Substitutions in a minibinder against a bacterial DUF2442 domain-containing protein

The starting design is a helical minibinder of 64 residues, modeled against a bacterial DUF2442 domain-containing protein. Every structure here is computed, and every verdict on binding is a prediction from the modeled interface, with nothing measured.

Target sequence: MPDVTGVECLENHRLALTFEDGARRELDVTELVPFDGVFAPLRNQDYFRSVRVNSDIGTIVWPNGADFCPDVLYERSRPMGAAHAQTAGGAAARP

Starting design: PLSIEEIFEKFKPSGQALIQWLDENIDSPLFERAAEYFLKKASKSSRKKLKRYLVEVAKRRANQ

The binder sits mostly against target loops. Its P13 pairs backbone to backbone with target C69, while its S14, G15 and Q16 hydrogen-bond to target D67. Binder Q20 meets target V38. From the fourth helix, binder K48 and K49 form salt bridges with target D56 and D67, respectively. Each step alters the binder and is compared with the parent sequence, the best design up to that point.

Under K49→M, predicted affinity for the target drops sharply. The lysine, in the fourth helix, lies against target I57, hydrogen-bonds to the backbone of target G65 and pairs its charge with target D67. Methionine has similar reach but no charged tip, and the variant finds no reliable placement. The starting interface seems to depend on those polar links, so the parent sequence stays.

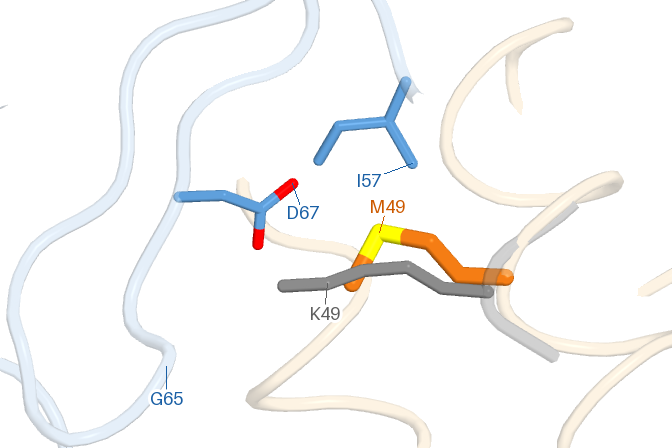
K49→M beside target I57, G65 and D67, with the old side chain in gray, the new one in orange and target residues in blue. These views use one predicted model apiece and draw its polar contacts as dashes; the text goes by what most predictions agree on, which may be fewer bonds.

The thing to know about K12→I with Q16→K is that the pair greatly weakens the predicted interaction. Binder K12, in the first helix, only grazes target C69, whereas Q16, in the second, rests on target G65 and A66 and bonds to D67 through its backbone. The variant has no dependable binding mode and is dropped. Either substitution could be responsible.

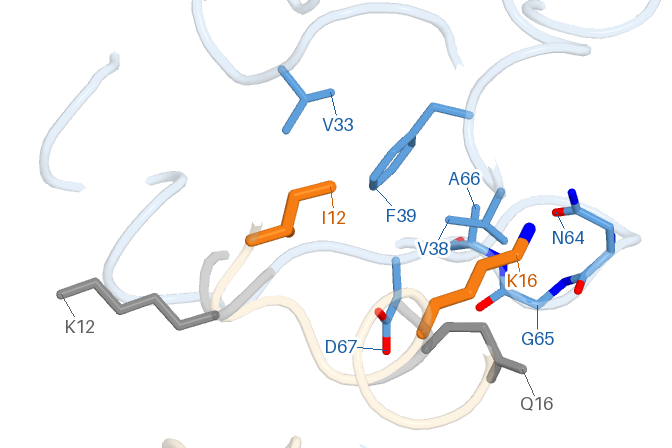
K12→I and Q16→K, overlaid on the parent's pose, near target V38, G65, A66 and D67.

The outcome of K49→Y is a much less stable modeled complex, and the parent is retained. Tyrosine could in principle cover target I57, but its rigid, neutral ring cannot reproduce the salt bridge to target D67. The model again fails to settle on an arrangement.

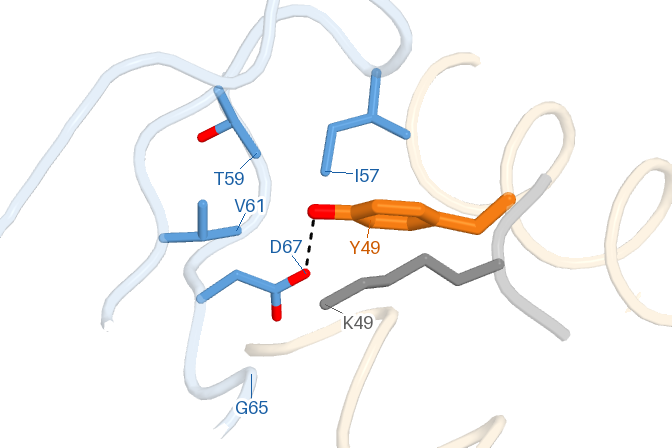
K49→Y with target I57, T59, V61, G65 and D67.

What Q16→D with Q20→H does to predicted binding is weaken it severely. Both sit in the second helix, where Q20 lies against target V38 and hydrogen-bonds to its backbone. Aspartate shortens one side chain and histidine puts a ring in place of the other, so either might spoil the fit against the target loops. With no trustworthy pose to inspect, the cause stays open, and neither is kept.

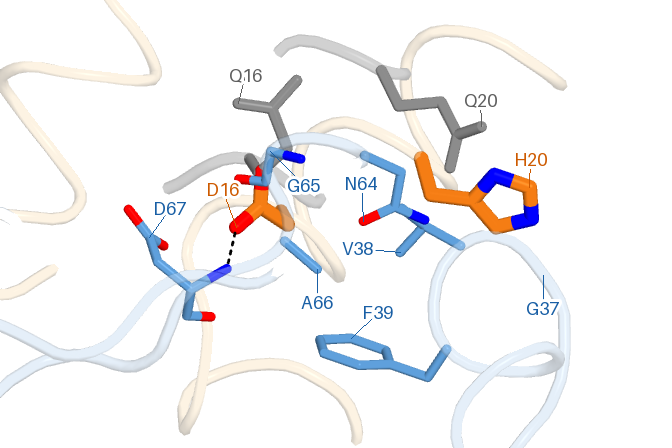
Q16→D and Q20→H near target V38, G65, A66 and D67.

Introducing S14→V with A17→W is predicted to lower binding steeply. Binder S14, in the loop before the second helix, nestles against target F39 and hydrogen-bonds to both the side chain and backbone of target D67. Valine lacks its hydroxyl, while tryptophan adds great bulk where A17 just brushes target V38. Lost bonding or crowding could explain why the variant cannot be docked with confidence. It is discarded.

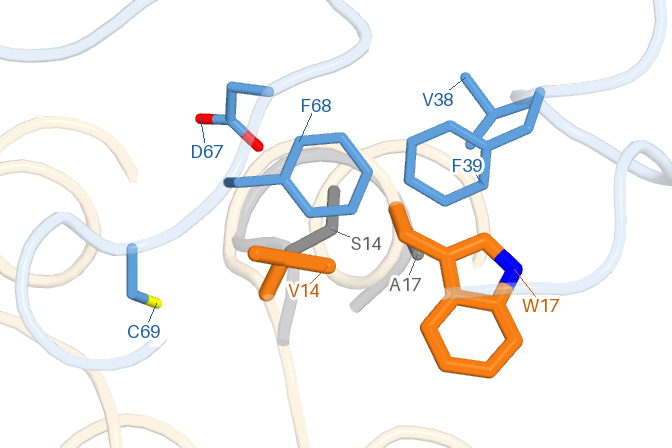
S14→V and A17→W, superimposed on the parent's pose, near target V38, F39 and D67.

R33→E with K44→R renders the binder more potent in the prediction. Position 33, in the third helix, has no lasting target contact before or after. At position 44, in the fourth, arginine just reaches target D3, which lysine did not, while binder K48 loses its salt bridge to target D56. These contacts do not explain the gain, and neither substitution can take sole credit. Both enter the parent sequence.

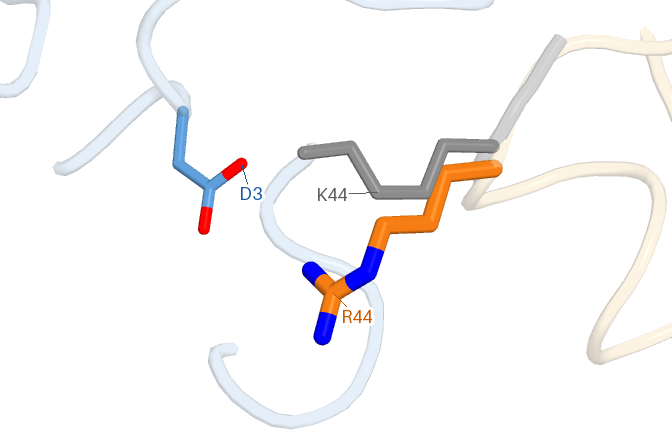
K44→R near target D3.

Under P13→K, predicted affinity rises sharply, and the lysine joins the parent sequence. This loop position keeps its backbone pairing with target C69 and its packing on target V72, and gains a hydrogen bond to the backbone of target L32. Lysine's long chain can plausibly lie along the valine and still deliver its amine to a backbone carbonyl. The benefit comes despite the like charge of target R76 nearby.

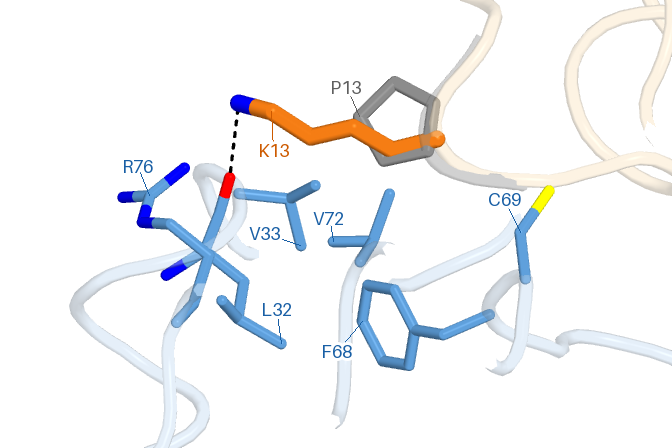
P13→K with target L32, C69, V72 and R76.

The thing to know about K49→M with V55→K is that the pair leaves the predicted interaction about where it was. Methionine still lies against target I57 and D67, though the salt bridge and the hydrogen bond to target G65 are gone. Position 55, further along the same helix, stays clear of the target. K49→M was very costly in the starting design, so the improved parent may have enough support elsewhere to absorb the loss. The pair is not adopted.

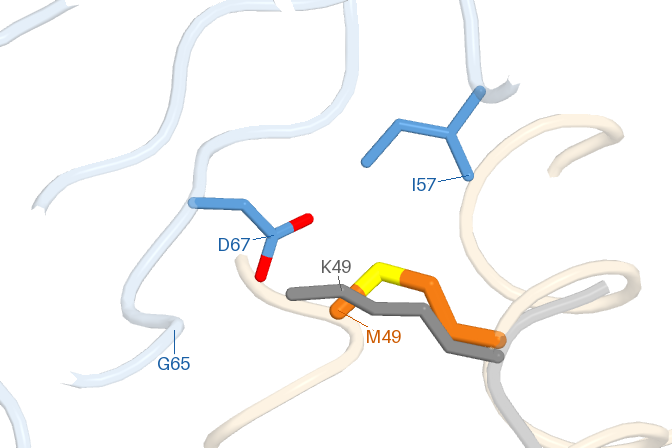
K49→M against target I57, G65 and D67.

The outcome of V55→K alone is an essentially unchanged modeled complex, and the parent stands. Neither valine nor lysine engages the target here. That makes it unlikely that V55→K was masking a large penalty from methionine in the previous step.

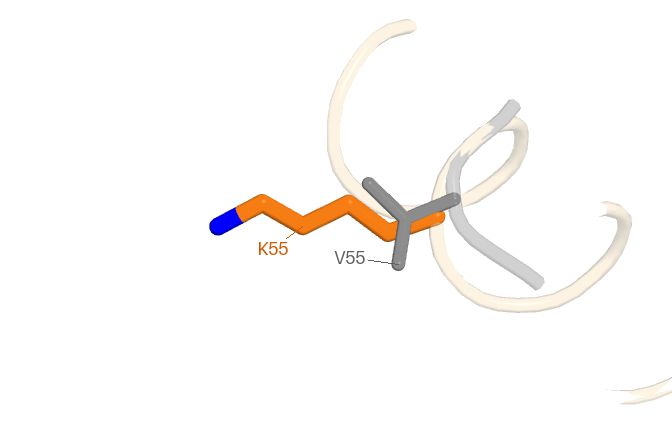
V55→K, with no target residue close enough to show.

What E36→R with K49→M does to predicted binding is leave it much as it is. The charge reversal in the third helix is away from the interface, and methionine again keeps the packing on target I57 and D67 without the polar bonds. Seeing this with a different companion supports the idea that the parent now tolerates M49. Tolerance is no gain, however, and K49 remains.

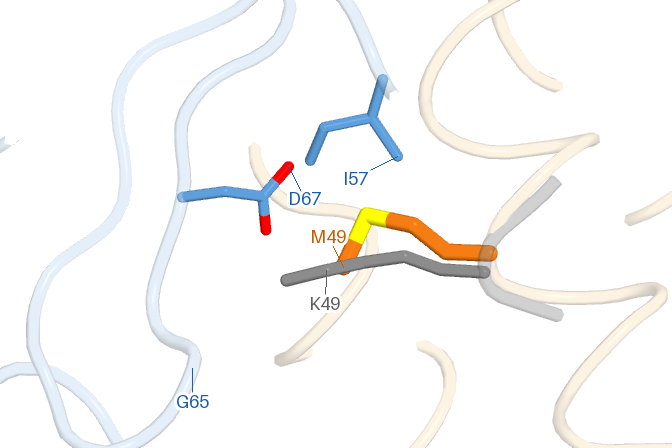
K49→M next to target I57, G65 and D67.

Introducing Q16→R is expected to lower binding substantially, so it is rejected. Arginine preserves the packing on target G65 and A66 and the backbone bond to target D67, leaving no lost contact to explain the drop. A long, positively charged side chain may be unwelcome here, which would also fit the earlier result with lysine, although that variant carried another substitution.

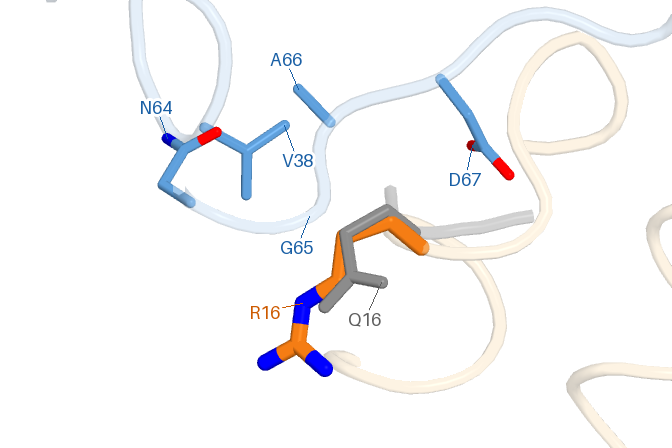
Q16→R with target V38, N64, G65, A66 and D67.

A58→P renders the binder neither more nor less potent, as far as the prediction can tell. The position lies late in the fourth helix, out of contact with the target in both versions. Proline usually disrupts a helix, but any distortion here may be too remote to affect the interface. The parent keeps alanine.

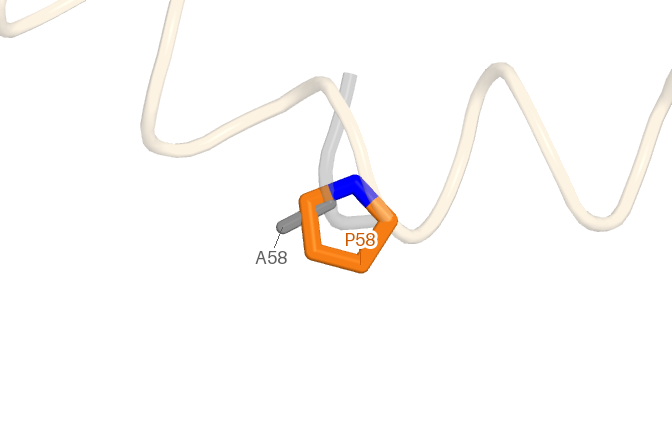
A58→P, with no target residue near enough to draw.

Under K40→Q with R44→S, predicted affinity holds roughly steady, and the parent is unchanged. These substitutions remove positive charges from the third and fourth helices, and neither position makes a persistent target contact before or after. The earlier brush between binder R44 and target D3 therefore looks dispensable.

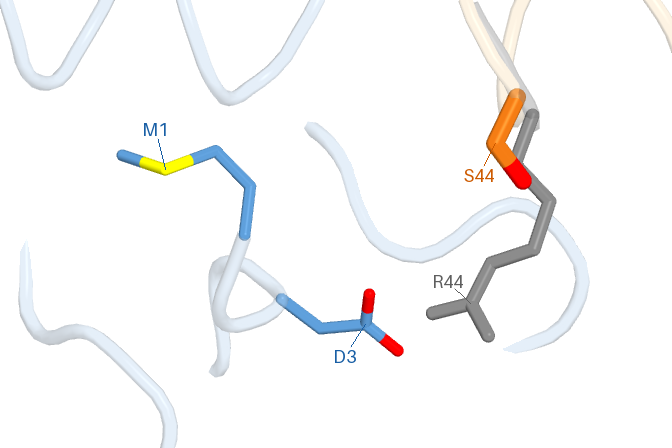
R44→S near target M1 and D3.

The thing to know about K48→R is that it weakens the predicted interaction. In the parent, this fourth-helix lysine hydrogen-bonds to the backbone of target D56 and leans on target I57. Arginine gives up both for a salt bridge with D56. The trade suggests that lysine's fit against the loop is worth more than a charge pair, and lysine is retained.

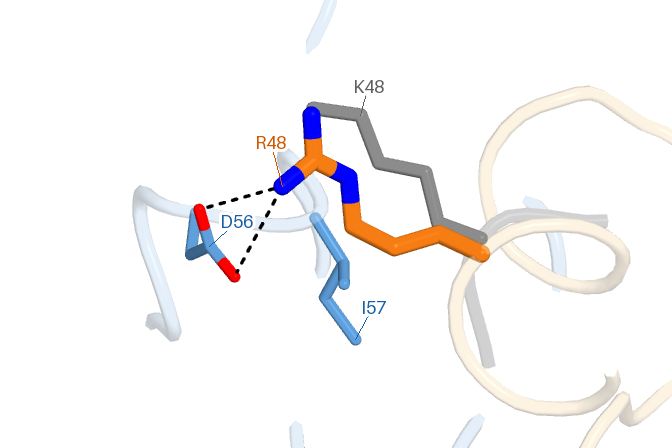
K48→R beside target D56 and I57.

The outcome of Q16→E is a modeled complex about as stable as before. Glutamate has nearly the shape of glutamine and keeps the same contacts with target G65, A66 and D67. Set beside arginine, it suggests that this position accepts a negative charge at glutamine's length more readily than a longer, positive side chain. With no clear advantage, it is not carried forward.

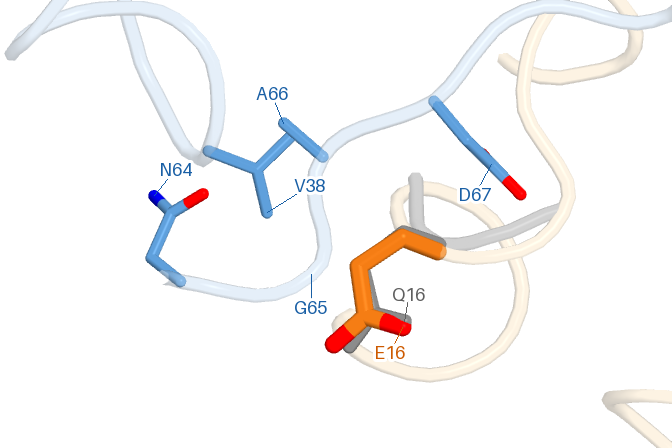
Q16→E with target V38, N64, G65, A66 and D67.

What K13→E does to predicted binding is weaken it greatly. Glutamate keeps the contacts with target C69 and V72 and even replaces the like-charge encounter at target R76 with a salt bridge. But it cannot donate a hydrogen bond to the backbone of target L32. Proline also lacks that bond and also fares far worse than lysine, so the link to L32 appears to matter more than matching the charge of R76. K13 stays.

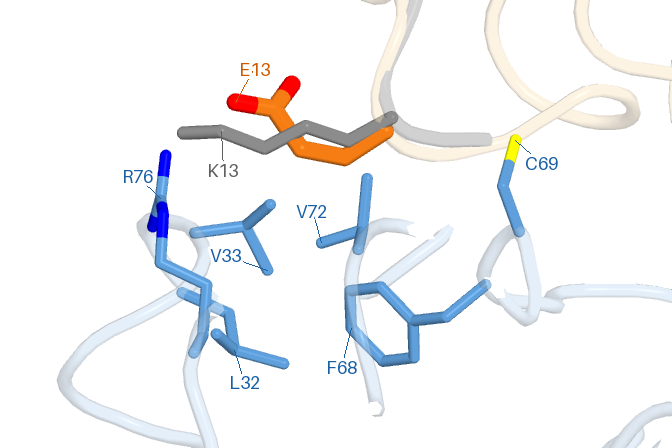
K13→E among target L32, C69, V72 and R76.

Introducing P1→Q is predicted to leave binding largely intact. The binder's first residue has no sustained contact with the target as either proline or glutamine, so there is little to gain or lose. The parent sequence continues as it is.

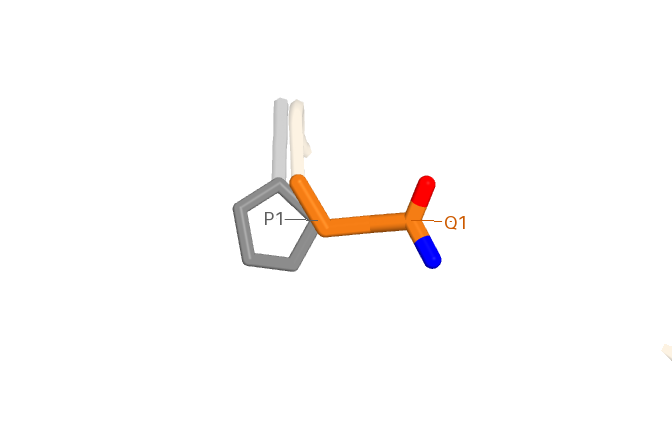
P1→Q, with no target residue within drawing range.

R44→Y with S45→D renders the binder far less potent by prediction, and the pair is set aside. In the parent's fourth helix, R44 has no regular target contact, but S45 sits against target I57. The variant yields no convincing pose. Pressing a carboxylate against that hydrophobic side chain is a plausible cost, though the bulky tyrosine cannot be ruled out.

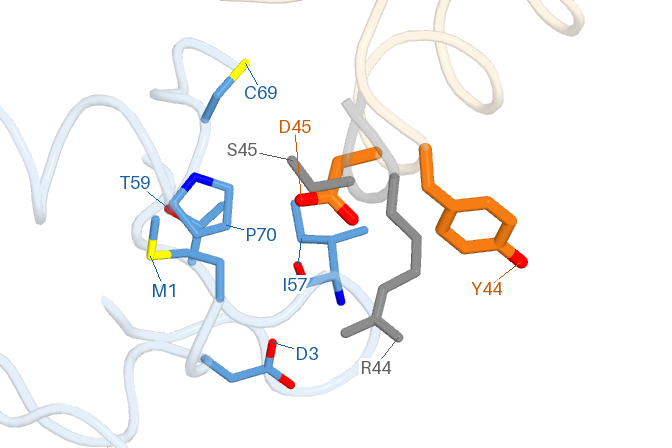
R44→Y and S45→D near target D3, I57, C69 and P70.

Under S14→N, predicted affinity falls steeply, and serine is kept. Asparagine can form hydrogen bonds, but it is larger and holds its polar atoms in different places, and the model loses any well-defined binding mode. The spot between target F39 and D67 probably calls for serine's small size and hydroxyl together, a reading consistent with the earlier valine variant.

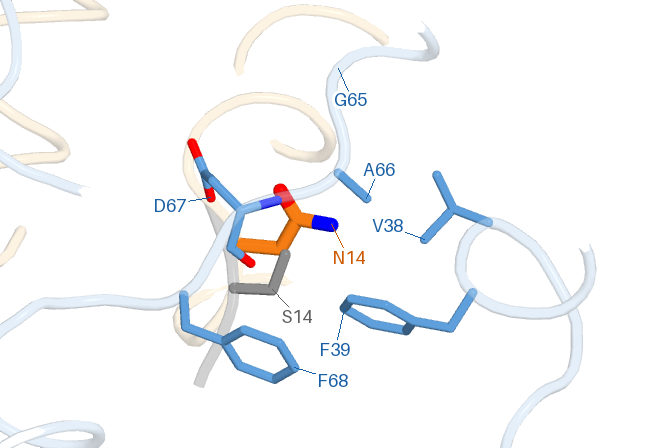
S14→N beside target F39, D67 and F68.

The best design overall carries P13→K, R33→E and K44→R. It is predicted to bind far better than the starting design, with a confidently modeled interface.

Final design: PLSIEEIFEKFKKSGQALIQWLDENIDSPLFEEAAEYFLKKASRSSRKKLKRYLVEVAKRRANQ

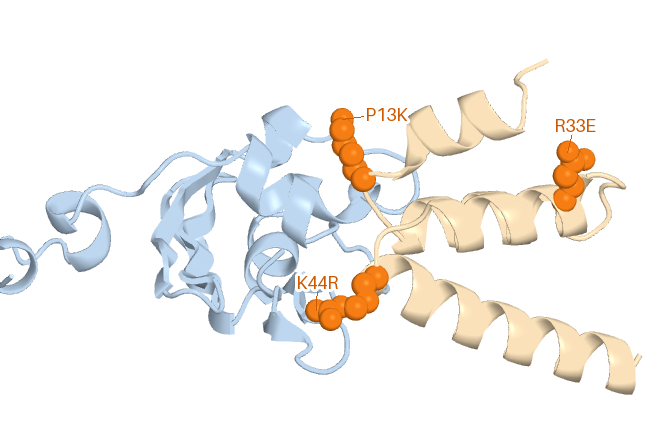
The whole final complex, with the target in pale blue, the binder in pale orange and the side chains that differ from the start as orange spheres.

The predictions favor a binder that grips the target loop around D67 with positions 13 to 16. Position 13 does best with lysine, which packs on target V72 and reaches the backbone of L32. Position 14 favors a small hydroxyl side chain, and G15 and Q16 add backbone bonds to target D67. Glutamine or glutamate suits position 16, while binder Q20 extends the contact to target V38.

On the other side, the models favor small, neutral residues, with binder S43 against target C69 and S45 against target I57, and lysine at position 48 for the backbone of target D56. Binder R52 supplies the salt bridge to D56 in the final model, though it is never varied. Lysine is the safest choice at position 49, since methionine is tolerated only in the improved parent.

The predictions argue against glutamate at binder position 13, a larger side chain at 14, arginine at 16 or 48, and tyrosine at 49, with more tentative warnings about lysine or aspartate at 16 and aspartate at 45. Substitutions away from the interface mostly change little. Above all, they favor keeping hydrogen bonds to the target's backbone over trading them for new salt bridges.